# Minibinder mutations against phosphoenolpyruvate--glycerone phosphotransferase

The target is phosphoenolpyruvate--glycerone phosphotransferase from *Thermoactinomyces intermedius*.

Target sequence: MSCVGLVLVSHSEKLVEGLAEFLSQIQKDVPVAIAGGTDDGELGTSPFKIKEAIERVYSDRGVLVLFDIGSAAMSVEMAIEMLGDEKKIRVADAPLVEGAYAAAVEASVRSDLDKVAASAHKARNWRK

Starting binder: MSEKRLQRILRRARRARDIYPGDPAGQERAIVEVVAEETADDPQYTPEVNAPIARVIARFLERYFRQ

The predicted pose of the binder on its target:
Amino acid sequence: MSCVGLVLVSHSEKLVEGLAEFLSQIQKDVPVAIAGGTDDGELGTSPFKIKEAIERVYSDRGVLVLFDIGSAAMSVEMAIEMLGDEKKIRVADAPLVEGAYAAAVEASVRSDLDKVAASAHKARNWRK
Amino acid sequence: MSEKRLQRILRRARRARDIYPGDPAGQERAIVEVVAEETADDPQYTPEVNAPIARVIARFLERYFRQ
């Protein structure tokens, strides 16, 4: 049974590489792809990398996208717009690290996309 | 795209949008032209790709820079 796929977006490729490695240590069955940096490997984002990352981990259970800061959100929206409206894709309203952790845990028990996204959202209130 | 290119696109798109007040179709067409010009050196940015990019930019500007 497939899991909700996670896509981790950052202006920094190394930041999301490290986060993806961390998630792989705690939830080995959850598909995770990264999209960091520009197409040339510089600081920034690429809607093309994000689109490809979504496609790489996509299944009938869908994909949750998480991102780090402001203008990354626009690149995420551009990628989703390029993919069209046939895919199940949600964008997390959560801090990248805490949200990705919570999302990975929920995805590992094969929860659907809405529940995975809700779990990521609840990470906003961790330590309350 | 680099942060510099994105910010230049947004600045130019905002100006182009102001030229067509009350005309969403004209605004979107103007934004498509800005995207095409700013990405002319990158073959990944085709008309098929630039149209959805312009729609995202138009929605962003309408959300945050109404009028």

However plausible they look, all structures and binding effects here are computed predictions, not measurements.

## Helix 3 and the target's E81

The first candidate is R55L+V56I, in the binder's helix 3. R55 forms a salt bridge with target E81, and V56 rests against target E77, M78 and E81. The pair is predicted to be severely damaging, and the binder can no longer be placed reliably. Leucine cannot pair with a carboxylate and isoleucine needs extra room, so either could be responsible.

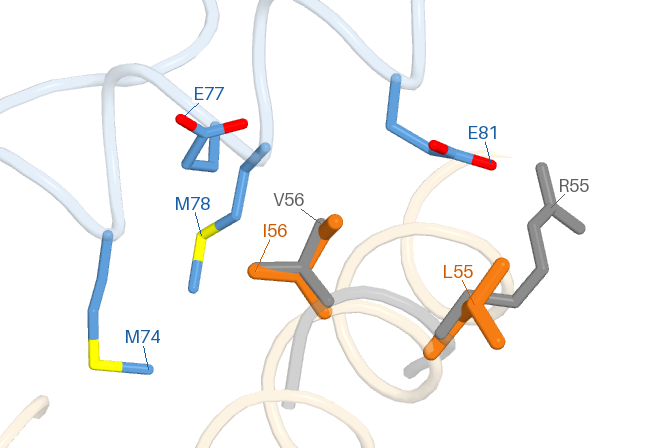
R55L+V56I near target M74, E77, M78 and E81, with old side chains in gray, new ones in orange and target residues in blue. The close-ups each come from a single predicted structure, whose polar contacts are dashed; the text follows the consensus of the predictions, so the two can differ.

E3D+R55E changes the same arginine along with E3, which hydrogen-bonds to target H11 and S71 from helix 1. By the model, this candidate is much less likely to bind. D3 keeps both bonds, but E55 puts a negative charge beside target E81, making repulsion the likelier cause.

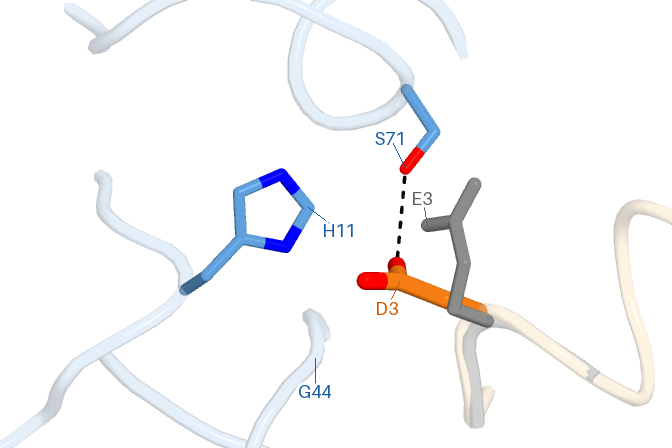
E3D with target H11, G44 and S71.

Q44A+V56A trims V56 and the loop residue Q44, which hydrogen-bonds to target D39 and touches target F48. The change is predicted to be damaging. The alanines keep some packing, but A44 loses the bond and A56 no longer reaches target E81. Either loss may matter.

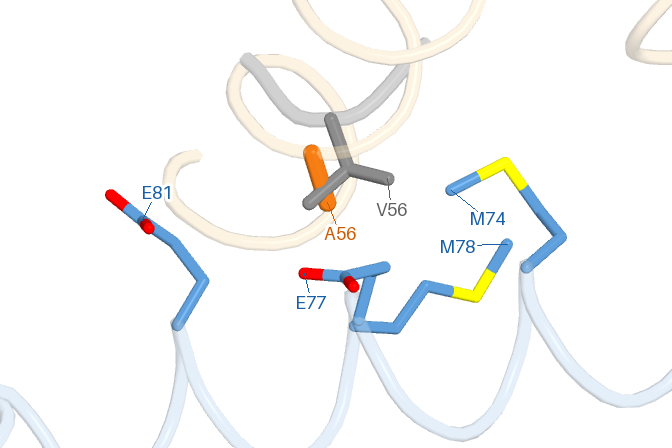
V56A with target M74, E77, M78 and E81.

## Helix 3 and the hydrophobic patch

The starting design is still the current lead when V49A shortens a helix 3 residue lying against target F48 and M82. This candidate is more likely to bind, by the model, and becomes the current lead. A49 touches only F48, while binder R55 now packs against target E81 as well as pairing with it. The smaller side chain may let the helix settle more closely.

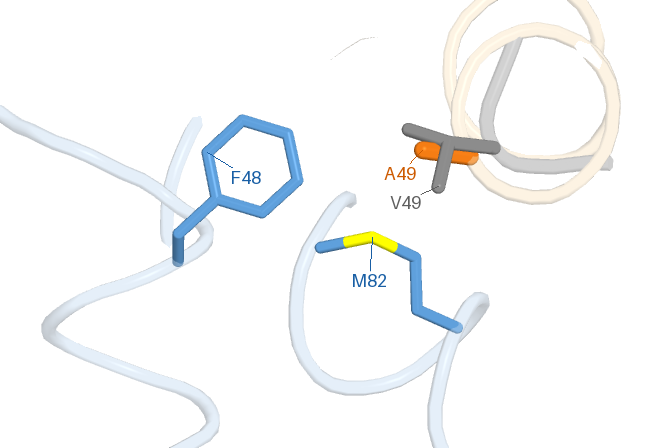
V49A with target F48 and M82.

Farther along the helix comes I57V+F60W, where I57 contacts target M78 and F60 contacts target M74. The pair is predicted to be advantageous and joins V49A in the current lead. V57 now meets target M74, W60 covers target A73, M74 and E77, and binder R59 and R63 gain salt bridges to E77. The broad indole ring plausibly buries more surface, though the two mutations share the credit.

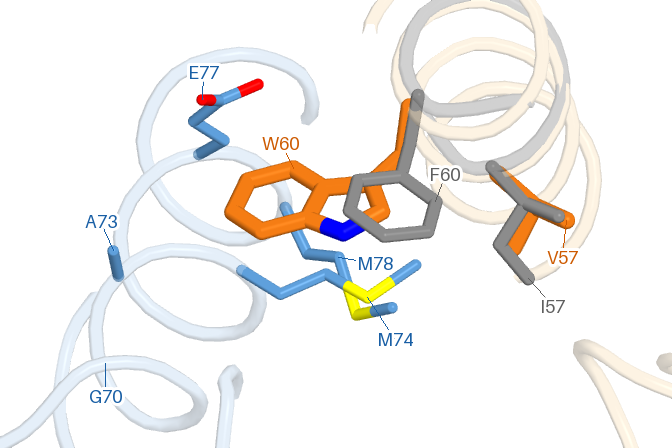
I57V+F60W with target G70, A73, M74, E77 and M78.

P52A replaces a proline that sits against target E81 and M82. It is predicted to be tolerated, with no clear gain, so the current lead stays. Alanine keeps both contacts, suggesting that the proline ring is not essential, although V57 slips off target M74 and W60 off target E77.

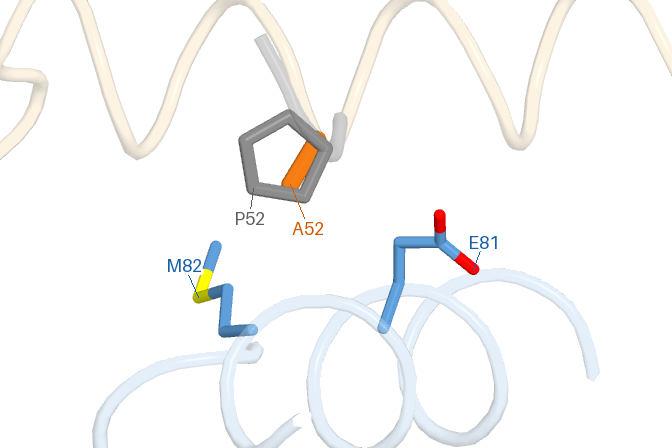
P52A with target E81 and M82.

G26A+L61F alters positions in helices 2 and 3, neither in steady contact with the target. The model makes this candidate far less likely to bind. The new residues also stay off the target, and V57 loses target M74. The contacts hardly explain so large an effect; added bulk may disturb the binder's own packing.

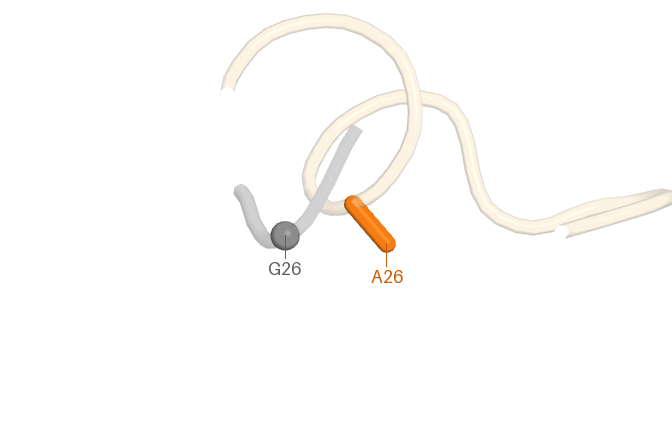
G26A, with no target residue close enough to be drawn.

In A49S+R59E, the alanine against target F48 changes together with an arginine that bridges to target E77 and E81. The prediction is that this is highly damaging. S49 still touches F48, but E59 faces E77 with a like charge, and V57 leaves target M74. Charge reversal is the probable culprit, though a polar serine may also suit the aromatic ring poorly.

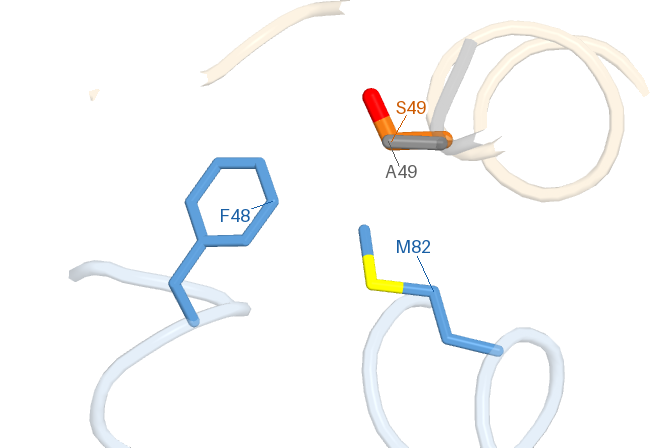
A49S with target F48 and M82.

## The Q44 loop and the helix contacts

L6V+Q44V puts valine in place of L6, which in the current lead touches target M74, and Q44, the partner of target D39 and F48. This candidate is less likely to bind, by the model. V6 contacts target S71 instead, and V44 touches both of its old partners without a hydrogen bond. Losing either the methionine contact or the polar bond could account for it.

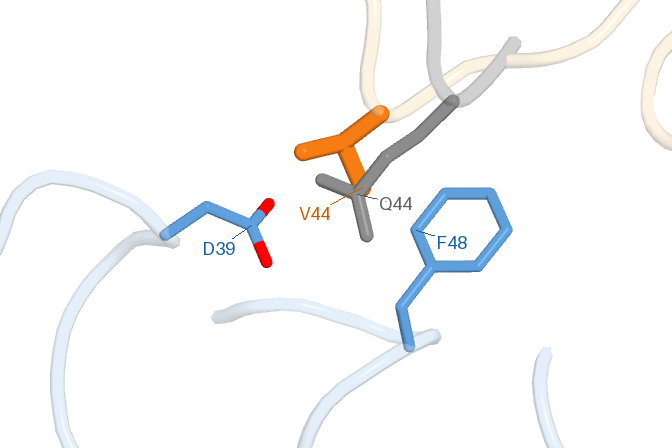
Q44V with target D39 and F48.

Q44R+W60F changes that glutamine again and reverts the tryptophan covering target A73, M74 and E77. Together they are predicted to be damaging. R44 gains a salt bridge to target D39, but F60 reaches only M74, which V57 no longer touches. The reduced coverage may outweigh the new charge pair, or arginine may itself fit poorly.

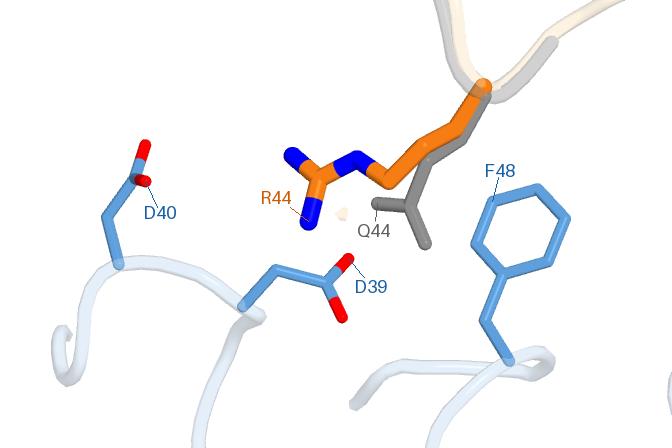
Q44R with target D39, D40 and F48.

Back on helix 3, P52R+R63H replaces the proline against target E81 and M82 and an arginine paired with target E77. By the model, the result is much less likely to bind. R52 keeps its packing and adds a hydrogen bond to E81's backbone, but H63 makes no lasting contact. R59 also loses its bridge to E77, and R55 and V57 lose packing. One new bond apparently cannot offset these losses.

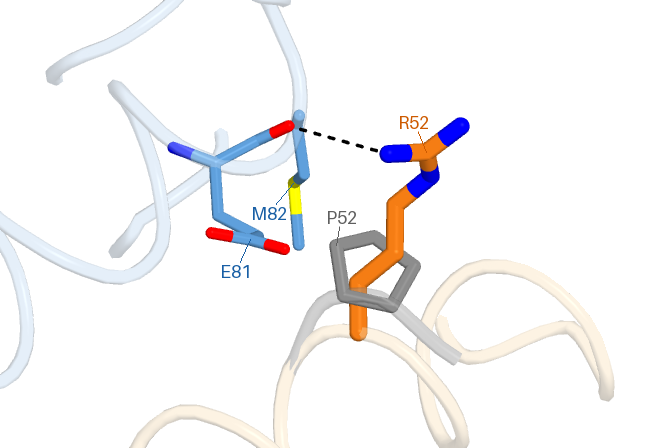
P52R with target E81 and M82.

## The ends of the binder and the target's S71

M1A+E3I acts on the N-terminus, where M1 makes a backbone hydrogen bond with target T45 and E3, in the current lead, bonds to target S71. It is predicted to be damaging. A1 preserves the backbone bond, whereas I3 merely rests on target H11, and W60 loses its packing on target E77. A hydrocarbon side chain probably serves this polar site poorly, though removing the methionine may contribute.

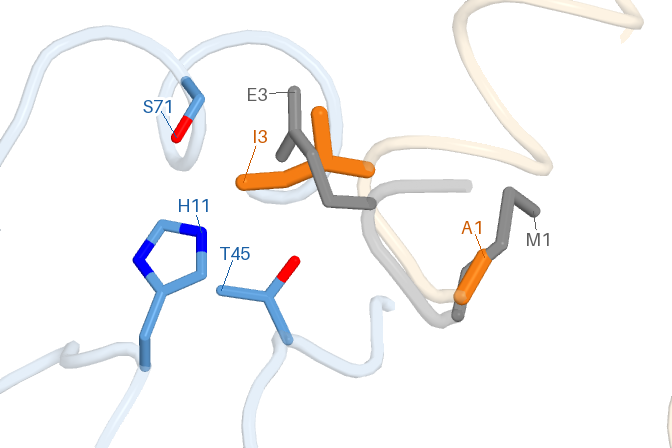
M1A+E3I with target H11, T45 and S71.

E3D+R66P shortens the same glutamate and replaces a C-terminal arginine that has no steady target contact. The model rates this candidate more likely to bind, and it becomes the current lead. D3 bonds to both target H11 and S71, while P66 stays off the target. The shorter acid may be better placed, but a contribution from proline cannot be excluded. The result supports blaming R55E when E3D first appeared.

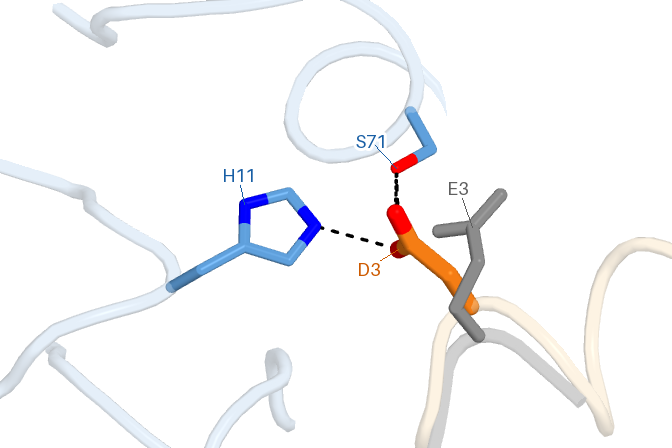
E3D with target H11 and S71.

## The loop against the target's F48

Y45D replaces a loop tyrosine that lies against target F48. This mutation alone is predicted to be severely damaging. D45 still touches F48, but neighboring Q44 loses its bond to target D39, and new contacts from M1 and D42 do not compensate. Aspartate probably makes a poor partner for the ring, and it adds negative charge near D39.

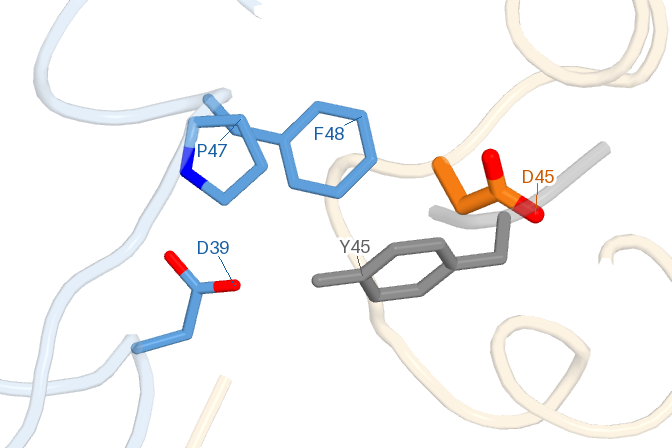
Y45D with target D39, P47 and F48.

D3A+Y45I combines a different replacement for the tyrosine with removal of the acid bonded to target H11 and S71. The candidate is far less likely to bind, by the model. A3 only grazes S71. I45 touches target F48, yet Q44 loses both its partners and I53 loses target M82. Hydrophobicity alone may not replace the tyrosine, although the lost bonds at position 3 confound the comparison.

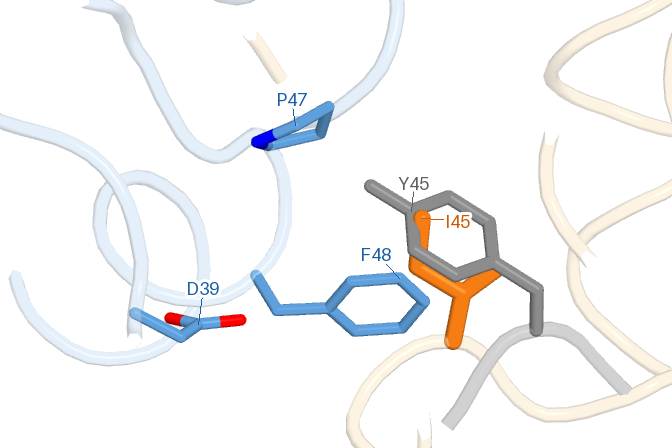
Y45I with target D39, P47 and F48.

Y45Q+V56I changes the tyrosine on target F48 and the valine on target E77, M78 and E81. It is predicted to be strongly damaging. Both new residues keep those contacts, but Q44 loses target D39 and R59 loses target E77. Every replacement of Y45 has cost that Q44 bond, suggesting that the ring positions the loop. Crowding by I56 is also possible.

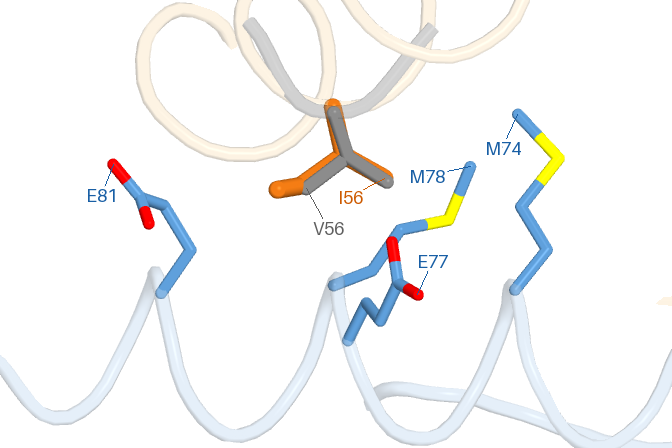
V56I with target M74, E77, M78 and E81.

## The middle of helix 3

I53V+R55K makes conservative changes to I53, which touches target M78 and M82, and R55, which packs and pairs with target E81. The pair is predicted to be tolerated, leaving the current lead in place. V53 keeps only M78, while K55 retains both the packing and the salt bridge. Positive charge seems to matter more here than arginine itself.

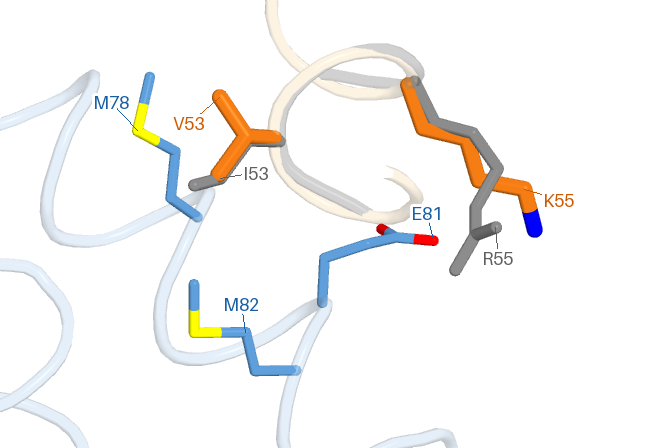
I53V+R55K with target M78, E81 and M82.

D3N+R55H alters the acid bonded to target H11 and S71 and the arginine paired with target E81. By the model, this candidate is much less likely to bind. N3 holds only S71, and H55 scarcely reaches E81. Histidine is short and mostly uncharged at neutral pH, so both mutations plausibly weaken a polar anchor.

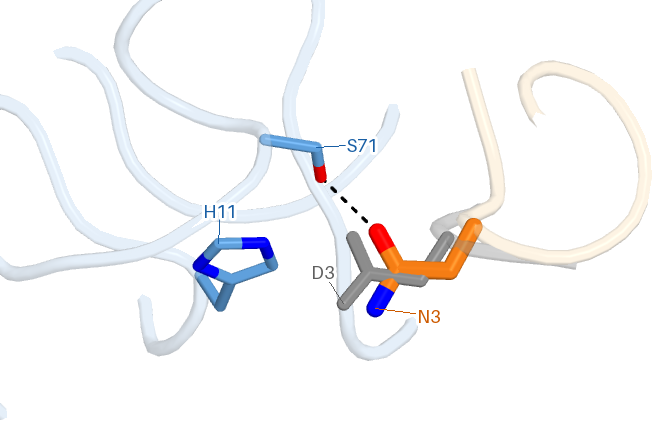
D3N with target H11 and S71.

I53M replaces the isoleucine lying on target M78 and M82. It is predicted to be highly damaging. M53 touches the same two residues, so the contacts do not explain the result. A compact, branched side chain may fit better than a long, flexible one.

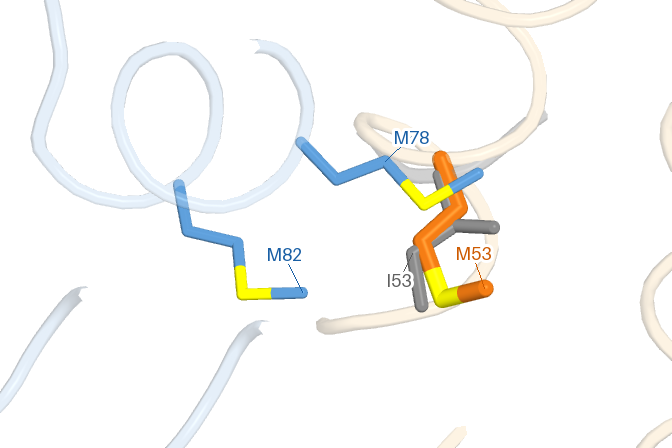
I53M with target M78 and M82.

## What the target wants

The best design carries E3D+V49A+I57V+F60W+R66P. By the model, it is far more likely to bind than the starting design, and its interface is predicted with confidence.

Final binder: MSDKRLQRILRRARRARDIYPGDPAGQERAIVEVVAEETADDPQYTPEANAPIARVVARWLERYFPQ

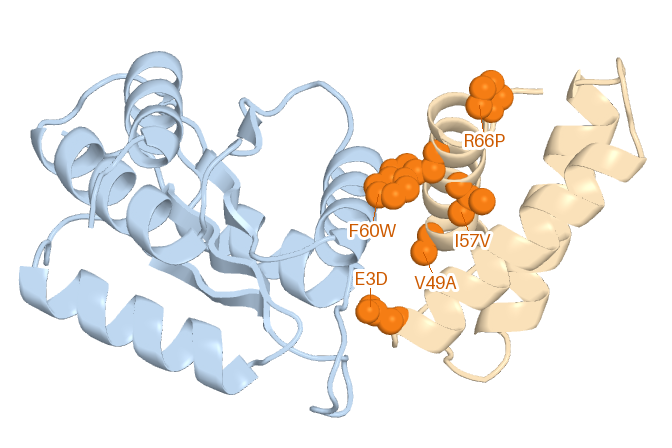
The whole final complex, with the target in pale blue, the binder in pale orange and side chains that differ from the start as orange spheres.

The predictions favor a helix that lays closely fitted hydrophobic residues over the target's M74, M78 and M82. On the binder, that means proline or alanine at 52, isoleucine or valine at 53, valine at 56, and the pairing of V57 with W60. Alongside them, the target's E77 and E81 call for long, positive side chains: arginine or lysine at binder position 55, and arginine at 59 and 63.

Around target F48, the model prefers a small alanine at binder position 49 and tyrosine at 45, with Q44 bonded to target D39. At the N-terminus it favors an acid at position 3, aspartate in the best design, to engage target H11 and S71, while the backbone of M1 bonds to target T45.

The predictions argue against acids facing the target's glutamates, shortening or neutralizing the basic residues, replacing binder Y45 and putting methionine at 53. Added bulk away from the interface also deserves caution, as G26A+L61F suggests.